Fitting a helical minibinder to a charged patch of loops

How does a small helical protein hold on to a surface made mostly of loops, where exposed aromatic rings lie among arginines and acidic side chains? It has to cover the rings without stranding the charges. The target here is an endonuclease/exonuclease/phosphatase family protein from Sphingomonadales, and the binder has 75 residues. All structures are computer models, and every effect on binding is predicted from them, not measured.

Target sequence: MRIVSWNCNGGLRRKTALLDDLNADILIVQECEDPAAYGADYRTWAGDHIWIGDLRSKGLGIFARSGLQLEPLDWQGSEFRLFLPARIGGRFDMLGAWTQNAKPASTAYIGQLWGYLQANRKNLSECTLVCGDFNSNRIWDRPRRIGNHSHVVADLAQLGLVSLYHHRLEEEQGAETVPTFYLSRKAERPFHIDYIFAHQDLTLQSGFSFEIGQAEQWLTASDHLPLIADLQIEHLPPLPRSS

Starting binder: MEEELLRLFRSMSEEEKDELQEAFQSFLFGGKDVIKEFEDSDDDDDDDKAEYEEFEKLLDFAYKANKLLYEFRKQ

Here is the predicted structure of the unmutated complex.
């Protein structure tokens, strides 16, 4: 199964050919338009999807391909922005993420994700993937603040969920050599702020791969690069029995 | 510039460095929206161009200073 996460920097309806070339089974796209509010070509391209957002022009979408079933989940924490839980093919859960600014500033970005994870402890499992734009990196950790980037990484690790980038490259949080974002699309201002977290058993499989799109190919379309993971999802732990 | 910043960081408390780190993060992430405002202003007069160039210099400074502060604190 190929999973792609991409902050498209708006205007997804004009960028669909770039994503089609990736042949993804699941797309998690941040800053994309609501297909229901736009023309027939974009709605047809969207196909089976779920979308949330405060503005019709910029939200968070999950788009299913390859006949995969996409079921929105009724999780807690609607006060935290923006998070989109869905069940994929009746087999595993996808939590799409695009963290937002918030007040007070201590709850902004990674603080939103931390709050969402706390509100959904009973809903998270070893078969949950967390994918998206976290707008965060360990380089901004405040050591005494509860709910910082490192606390989120540690909470996910308690479920066996690892960053696919950091596991593949054997790099530490805050010391990444490959960026996911370029401020003002300038090559001299890289950051690493987009992630796919998944159960560590997936990384042991021969079919596992993880790539970040090349800047020379993607920066003309967005200030973020796509995260591209090939996963043998049959090796995920089973969904928890009915809760 | 780097040597001056390192001297400043050595003189700061841990709380002051925490606050500066948060300020850099807020400025860098907020700067994306400011860049969009300049881009949406399709007016290419000299005042708009100069204002954009000054803001970009501030982003360059904030990027470098944020990275240096992180590396300083990691030691």
């Amino acid at each position: 199964m190929r999973i792609v996460s991409w902050n498209c920097n708006g205007g997804l309806r004009r960028k669909t050919a770039l994503l089609d070339d990736l042949n993804a089974d699941i797309l998690i796209v941040q800053e994309c338009e609501d297909p229901a509010a736009y023309g027939a070509d974009y709605r047809t391209w969207a196909g089976d999807h779920i979308w949330i957002g405060d503005l019709r022009s910029k939200g968070l979408g999950i788009f299913a391909r390859s006949g995969l079933q996409l079921e929105p989940l009724d999780w807690q924490g609607s006060e935290f922005r923006l998070f989109l839980p869905a069940r994929i093919g009746g087999r595993f859960d996808m939590l799409g993420a695009w963290t937002q600014n918030a007040k007070p500033a201590s709850t902004a970005y990674i603080g939103q994700l931390w709050g969402y994870l706390q509100a959904n402890r009973k809903n998270l499992s070893e078969c949950t993937l967390v994918c998206g734009d976290f707008n965060s990196n360990r380089i901004w950790d405040r050591p005494r603040r509860i709910g910082n980037h490192s606390h989120v990484v540690a909470d996910l690790a308690q479920l066996g969920l690892v960053s696919l980038y950091h596991h593949r490259l054997e790099e530490e949080q805050g010391a990444e050599t490959v960026p996911t974002f370029y401020l003002s699309r300038k090559a001299e201002r890289p950051f690493h702020i987009d992630y796919i977290f998944a159960h560590q058993d997936l990384t042991l499989q021969s079919g596992f791969s993880f790539e970040i799109g090349q800047a020379e190919q993607w920066l003309t379309a967005s200030d973020h690069l796509p995260l591209i993971a090939d996963l043998q999802i049959e090796h995920l732990p089973p969904l928890p029995r009915s809760s | 510039m780097e040597e001056e910043l390192l001297r400043l960081f050595r003189s700061m408390s841990e709380e002051e460095k925490d606050e500066l780190q948060e300020a850099f993060q807020s400025f860098l992430f907020g700067g994306k929206d400011v860049i969009k405002e300049f881009e949406d202003s399709d007016d290419d007069d000299d005042d708009d161009k100069a204002e954009y160039e000054e803001f970009e210099k501030l982003l360059d400074f904030a990027y470098k200073a944020n990275k240096l502060l992180y590396e300083f604190r990691k030691q």

The binder's second helix runs past the target's Y109, N135, W140 and R142, while its third faces I139, R189 and F191. Each round edits the incumbent, the best design so far.

What happens when L59F and D60E are made together in the third helix? The design ranks far worse. In the incumbent, L59 only grazes the target's L183, S184 and R189, and D60 forms a salt bridge with R189. The variant has no reliable docked model, so its contacts cannot be read. Both side chains grow, which may crowd this loop, but neither can be blamed alone.

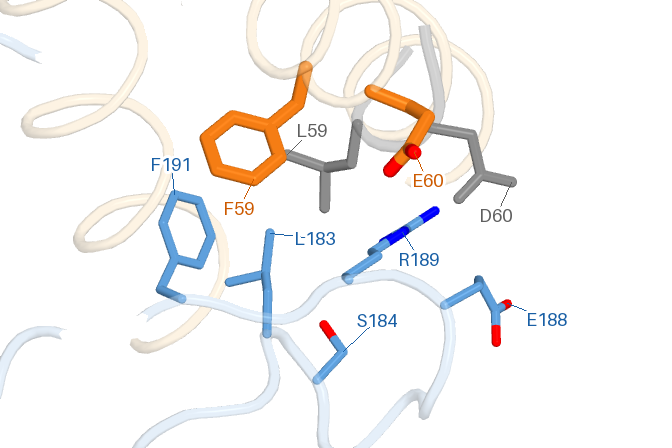
L59F and D60E near the target's L183, S184 and R189, with old side chains gray, new ones orange and target residues blue. The close-ups each come from a single predicted structure, whose polar contacts are dashed; the description keeps to bonds found in a majority of the models.

How does F29L, in the second helix, fare on its own? Predicted affinity rises sharply, and this becomes the incumbent. Leucine rests against the same target residues as phenylalanine did: Y109, N135 and W140. Elsewhere, the binder's K36 loses a salt bridge to the target's E31. The contacts do not explain the gain, though a smaller, nonplanar side chain may settle more easily between the two rings.

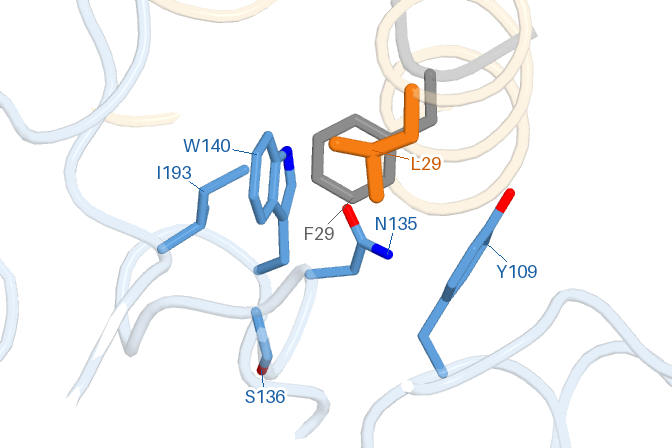
F29L with the target's Y109, N135 and W140.

What do Q25Y, Y63V and Y70W do as a set? The ranking hardly moves, and the incumbent stays. Where Q25 lay only against the target's W140, tyrosine also reaches Y109, N135 and S136 and hydrogen-bonds to the N135 backbone. Tryptophan at 70 keeps the target's I139 and adds G174. Valine at 63 still touches R189 and F191 but gives up P190. Gains and losses may cancel, or each edit may matter little.

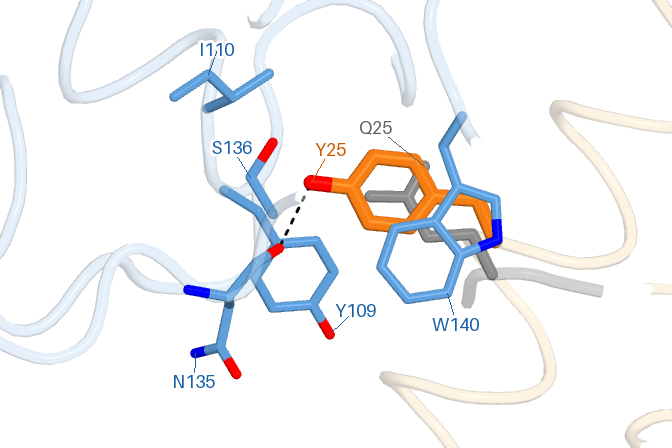
Q25Y with the target's Y109, N135, S136 and W140.

Where does the pair D18G and S26P land? It scores below the incumbent. D18 formed salt bridges with the target's R142 and R144, whereas glycine merely brushes R142. S26 had no lasting contact, and proline comes only lightly against the target's N101 and Y109. The binder's Q21 also loses its backbone partners at W140 and D141. Both glycine and proline tend to destabilize a helix, so the cost could lie in shape as well as charge.

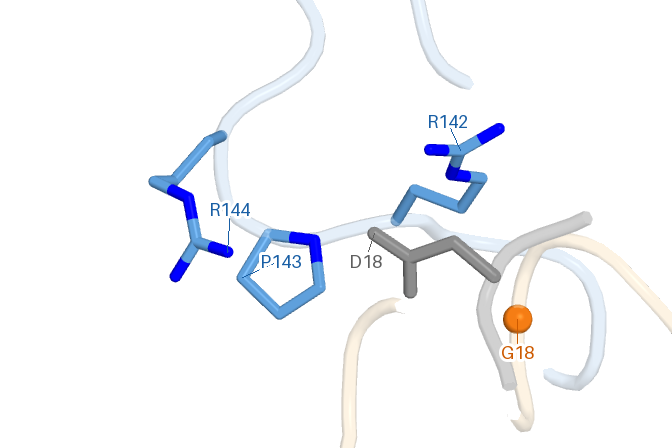
D18G with the target's R142, P143 and R144.

What follows from L29F together with E54Q? Predicted affinity is much lower. Binder position 54 makes no sustained contact with either side chain. The restored phenylalanine touches the target's Y109, N135 and W140 and adds I193, but the neighboring binder residue L28 comes away from L183 and F191. Since F29L alone gave a large gain, the ring is the likely cause. Touching more of the target need not mean fitting it better.

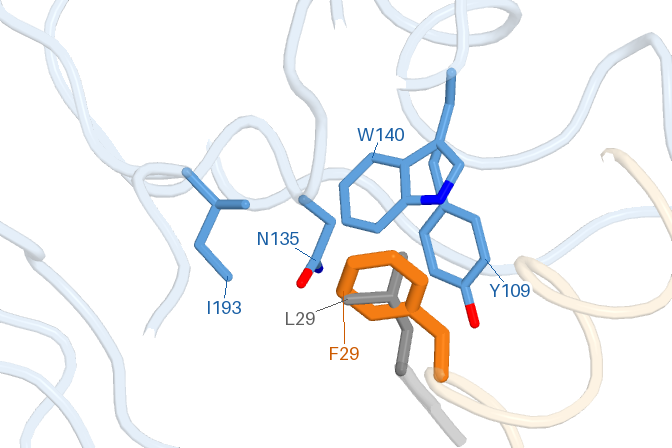
L29F with the target's Y109, N135, W140 and I193.

How do Q21D, K32T and E56Y compare with the incumbent? They rank far worse, and the modelling finds no dependable placement. Q21 had hydrogen-bonded to the target backbone at W140 and D141. K32 had paired with the target's E31 and D133 and leaned on F181, while E56 had engaged S184, K186 and R189. Shortening two side chains and making the third aromatic could disturb all of these polar anchors.

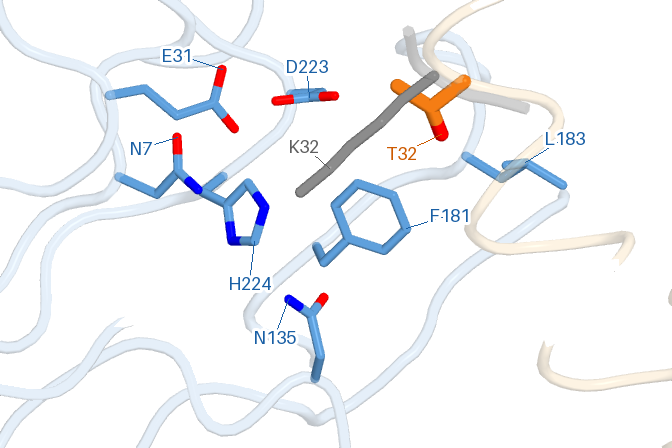
K32T with the target's E31, N135, F181 and D223.

What about D18N with E56L? Predicted affinity falls steeply, again with no trustworthy model of the complex. Each edit removes a negative charge facing basic target residues: R142 and R144 for D18, K186 and R189 for E56. Asparagine can still hydrogen-bond, but a leucine side chain cannot, so position 56 may be the harsher change. This pair cannot settle that.

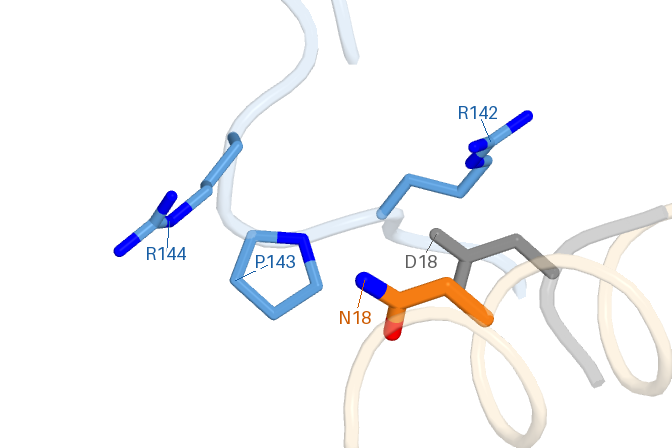
D18N with the target's R142, P143 and R144.

Suppose the edits are K32Y, L59I and D60E: which way does the design move? It scores far below the incumbent. Tyrosine trades the lysine's salt bridges for hydrogen bonds to the target's N9 and D223, leaving an acidic pocket without that positive charge. L59 lay against L183 and R189, but isoleucine keeps only L183. Glutamate at 60 preserves the R189 salt bridge, although its extra length could shift the helix. Any of these might contribute.

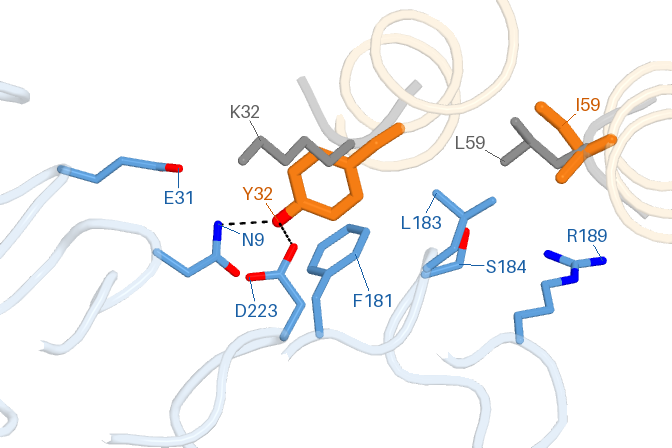
K32Y and L59I with the target's N9, E31, L183, R189 and D223.

What is the effect of K32R alone? Predicted affinity is essentially unchanged, and the incumbent keeps its lysine. Arginine retains the salt bridge to the target's E31 and the contact with F181, exchanges D133 for D223, and adds a hydrogen bond to N9. This pocket seems to accept either long, positive side chain.

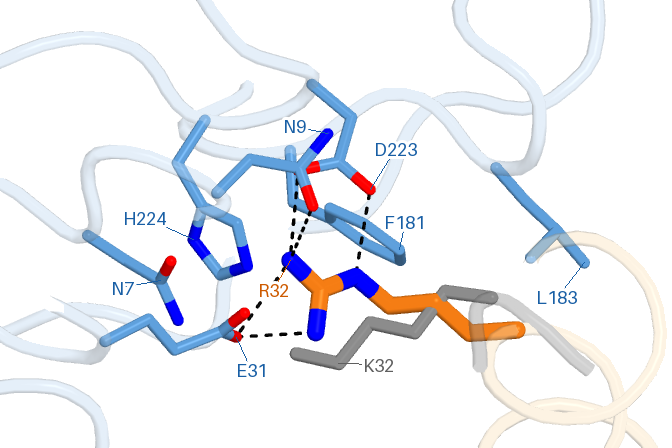
K32R with the target's N9, E31, F181 and D223.

And N66S, a single edit in the third helix? The variant is predicted to bind more weakly. Serine hydrogen-bonds to the target's W140 just as asparagine did, but the binder's Q21 loses its hold on W140 and D18 loses its salt bridge to R144. Perhaps the shorter side chain keeps its bond only by shifting how the binder sits against this loop.

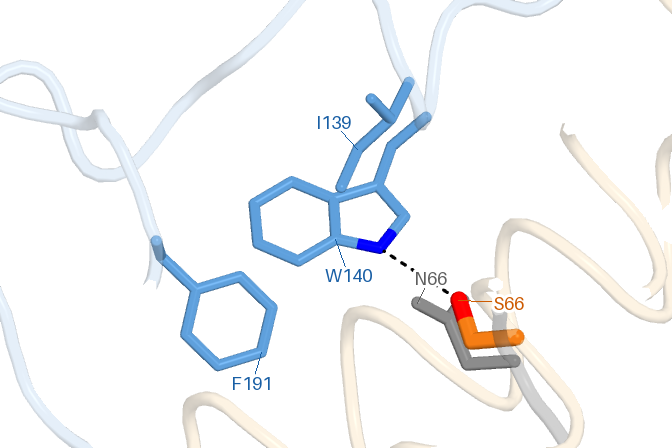
N66S with the target's I139, W140 and F191.

How does the design respond to G31S and Y52W? It ranks better, and both edits are carried forward. Neither old residue held a steady contact, and the new serine and tryptophan only skim the target's L183 and S184, respectively. The binder's I35 takes over from L28 against L183, and E56 loses its hydrogen bond to S184. These contacts offer no clear explanation. Replacing glycine may steady the helix, but the credit cannot be divided.

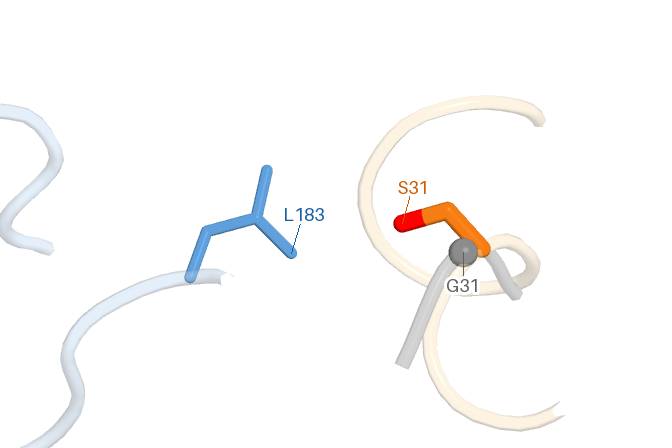
G31S beside the target's L183.

What comes of K32S, N66E and Y70M? Predicted affinity drops a long way. In this incumbent K32 sits only loosely by the target's F181 and H224, and serine is similarly loose by F181 and D223. Glutamate at 66 still hydrogen-bonds to W140, and methionine still covers I139. However, the binder's Q21 loses its contacts with W140 and D141. Removing a positive charge near target acids while adding a negative one elsewhere may also hurt.

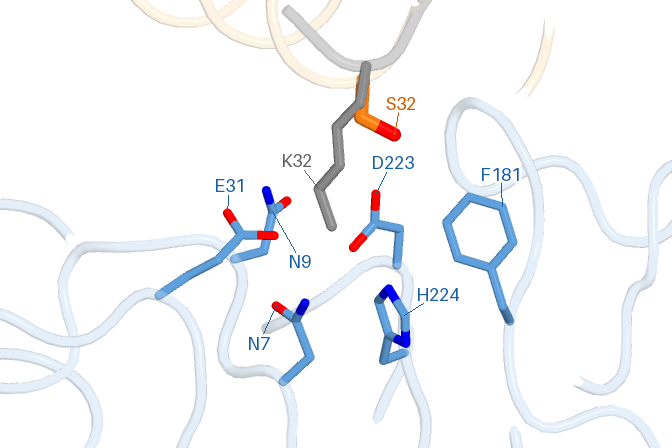
K32S with the target's E31, F181, D223 and H224.

How do L28A, L29A and E56D fare together? This design ranks worse. L28 only glanced off the target's L183 and F191, and its alanine replacement sits against W140 and F191. Alanine at 29 keeps Y109 and N135 but loses W140. Aspartate at 56 retains the R189 salt bridge and adds one to K186. That addition does not rescue the design, plausibly because two methyl groups bury much less of the aromatic patch than two leucines.

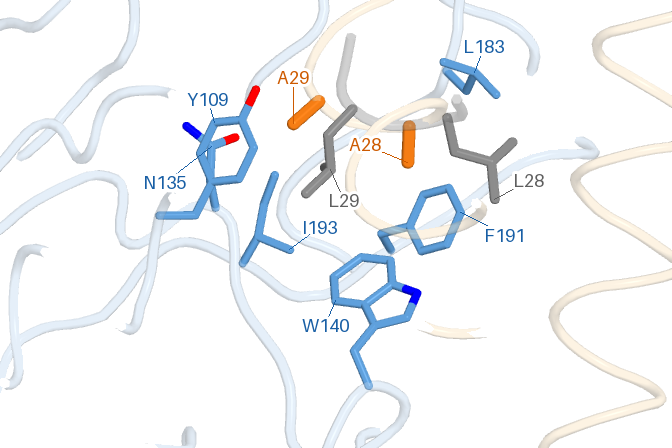
L28A and L29A with the target's Y109, W140, L183 and F191.

What does the combination E22D, L29M and D60Q bring? It is predicted to bind far more weakly. Aspartate at 22 keeps the salt bridges to the target's R142 and R145, and methionine at 29 keeps the leucine's partners while adding F191. Glutamine at 60 reduces the R189 salt bridge to a hydrogen bond, and the binder's L59 slips off that arginine. A looser grip on R189 is one possible cause, and a poorer fit at 29 is another.

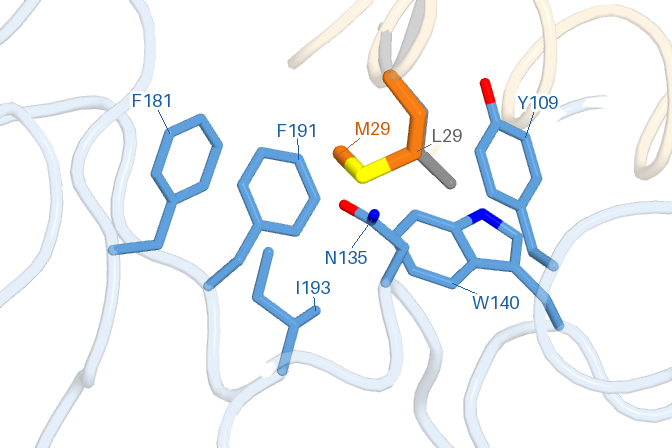
L29M with the target's Y109, N135, W140 and F191.

Where do E19A, E56M and L59F leave the design? It scores far below the incumbent and cannot be docked with any certainty. E19 had been only a marginal neighbor of the target's R142, but E56 formed a salt bridge with R189 and L59 lay against it. Methionine and phenylalanine offer that arginine no good hydrogen-bond partner. Both designs with F59 have lacked a reliable placement, though each carried other edits.

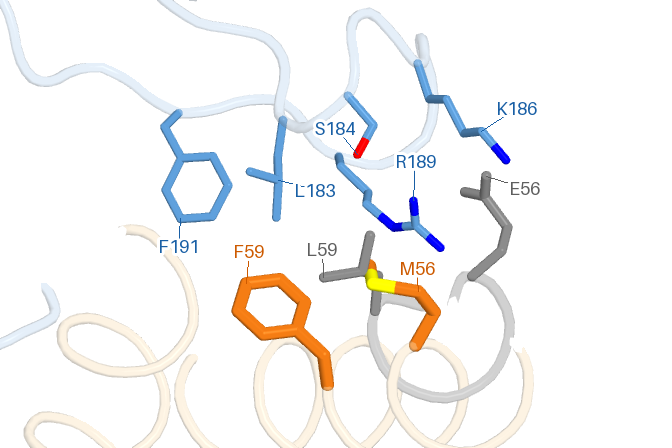
L59F and E56M with the target's S184, K186 and R189.

What changes with Q21K, E22Q and Y63V? Predicted affinity falls. Lysine at 21 still lies on the target's W140 and bonds to the D141 backbone, but loses the W140 backbone bond. Glutamine at 22 replaces salt bridges to R142 and R145 with a hydrogen bond to R142. Y63 spanned the target's E188 through F191, whereas valine reaches only R189. Since Y63V also appeared in a neutral round, the added positive charge near the arginines is the stronger suspect.

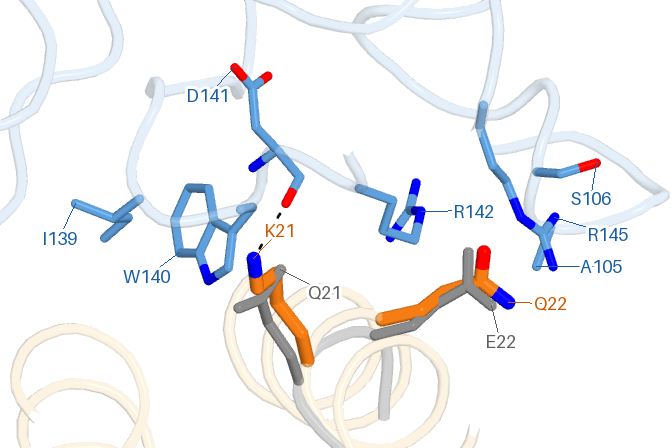
Q21K and E22Q with the target's W140, D141, R142 and R145.

How do L28I, K32R and E56Q perform? The design is predicted to bind more tightly and becomes the incumbent. Isoleucine turns the leucine's glancing contact with the target's L183 and F191 into real packing. Arginine, replacing a loosely held lysine, rests on F181 and hydrogen-bonds to N135. Glutamine gives up the R189 salt bridge but hydrogen-bonds to S184 and R189, with a backbone bond to R189 too. Meanwhile the binder's L29 loses contact with W140. K32R alone was neutral in an earlier incumbent, which points tentatively to the other two edits or to the combination.

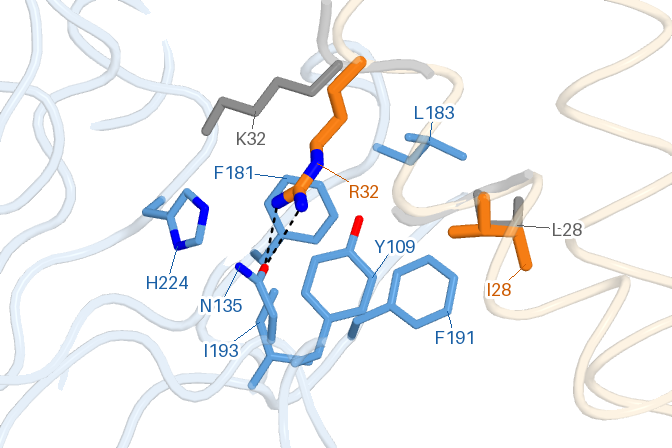
L28I and K32R with the target's N135, F181, L183 and F191.

That design is the best overall. It carries L28I, F29L, G31S, K32R, Y52W and E56Q, ranks far better than the start, and has a confidently modelled interface.

Final binder: MEEELLRLFRSMSEEEKDELQEAFQSFILGSRDVIKEFEDSDDDDDDDKAEWEEFQKLLDFAYKANKLLYEFRKQ

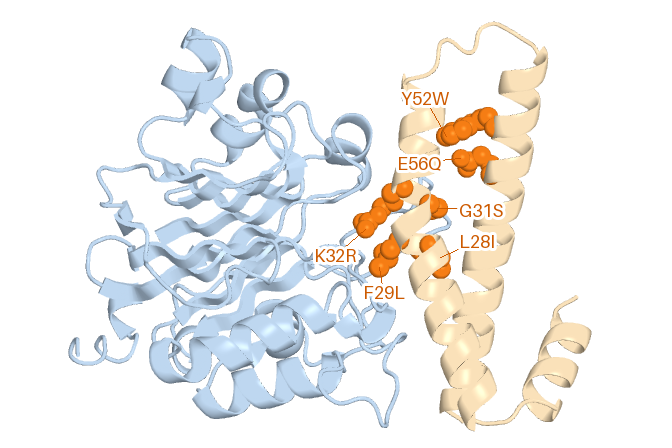
The whole final complex, with the target pale blue, the binder pale orange and side chains that differ from the start as orange spheres.

What, then, does this target want? The predictions favor medium-sized aliphatic side chains at the center: leucine at binder position 29 against the target's Y109 and N135, isoleucine at 28 against L183 and F191, and leucine at 59 against L183 and R189. Around them they favor the acidic D18 and E22 facing the R142 loop, D60 paired with R189, and a long, positive residue at 32. Q21 and N66 hold the target's W140 by hydrogen bonds, while Q25, Y63 and Y70 add packing and appear more tolerant. Position 56 seems to need a polar side chain of glutamate's length, but not necessarily its charge.

The clearest things to avoid are phenylalanine at 29 and serine at 66. On weaker evidence, from combined edits only, the predictions also disfavor hydrophobic residues at 56, a ring at 59, replacing D60, removing the charge at 18, 22 or 32, and putting glycine or proline into the second helix.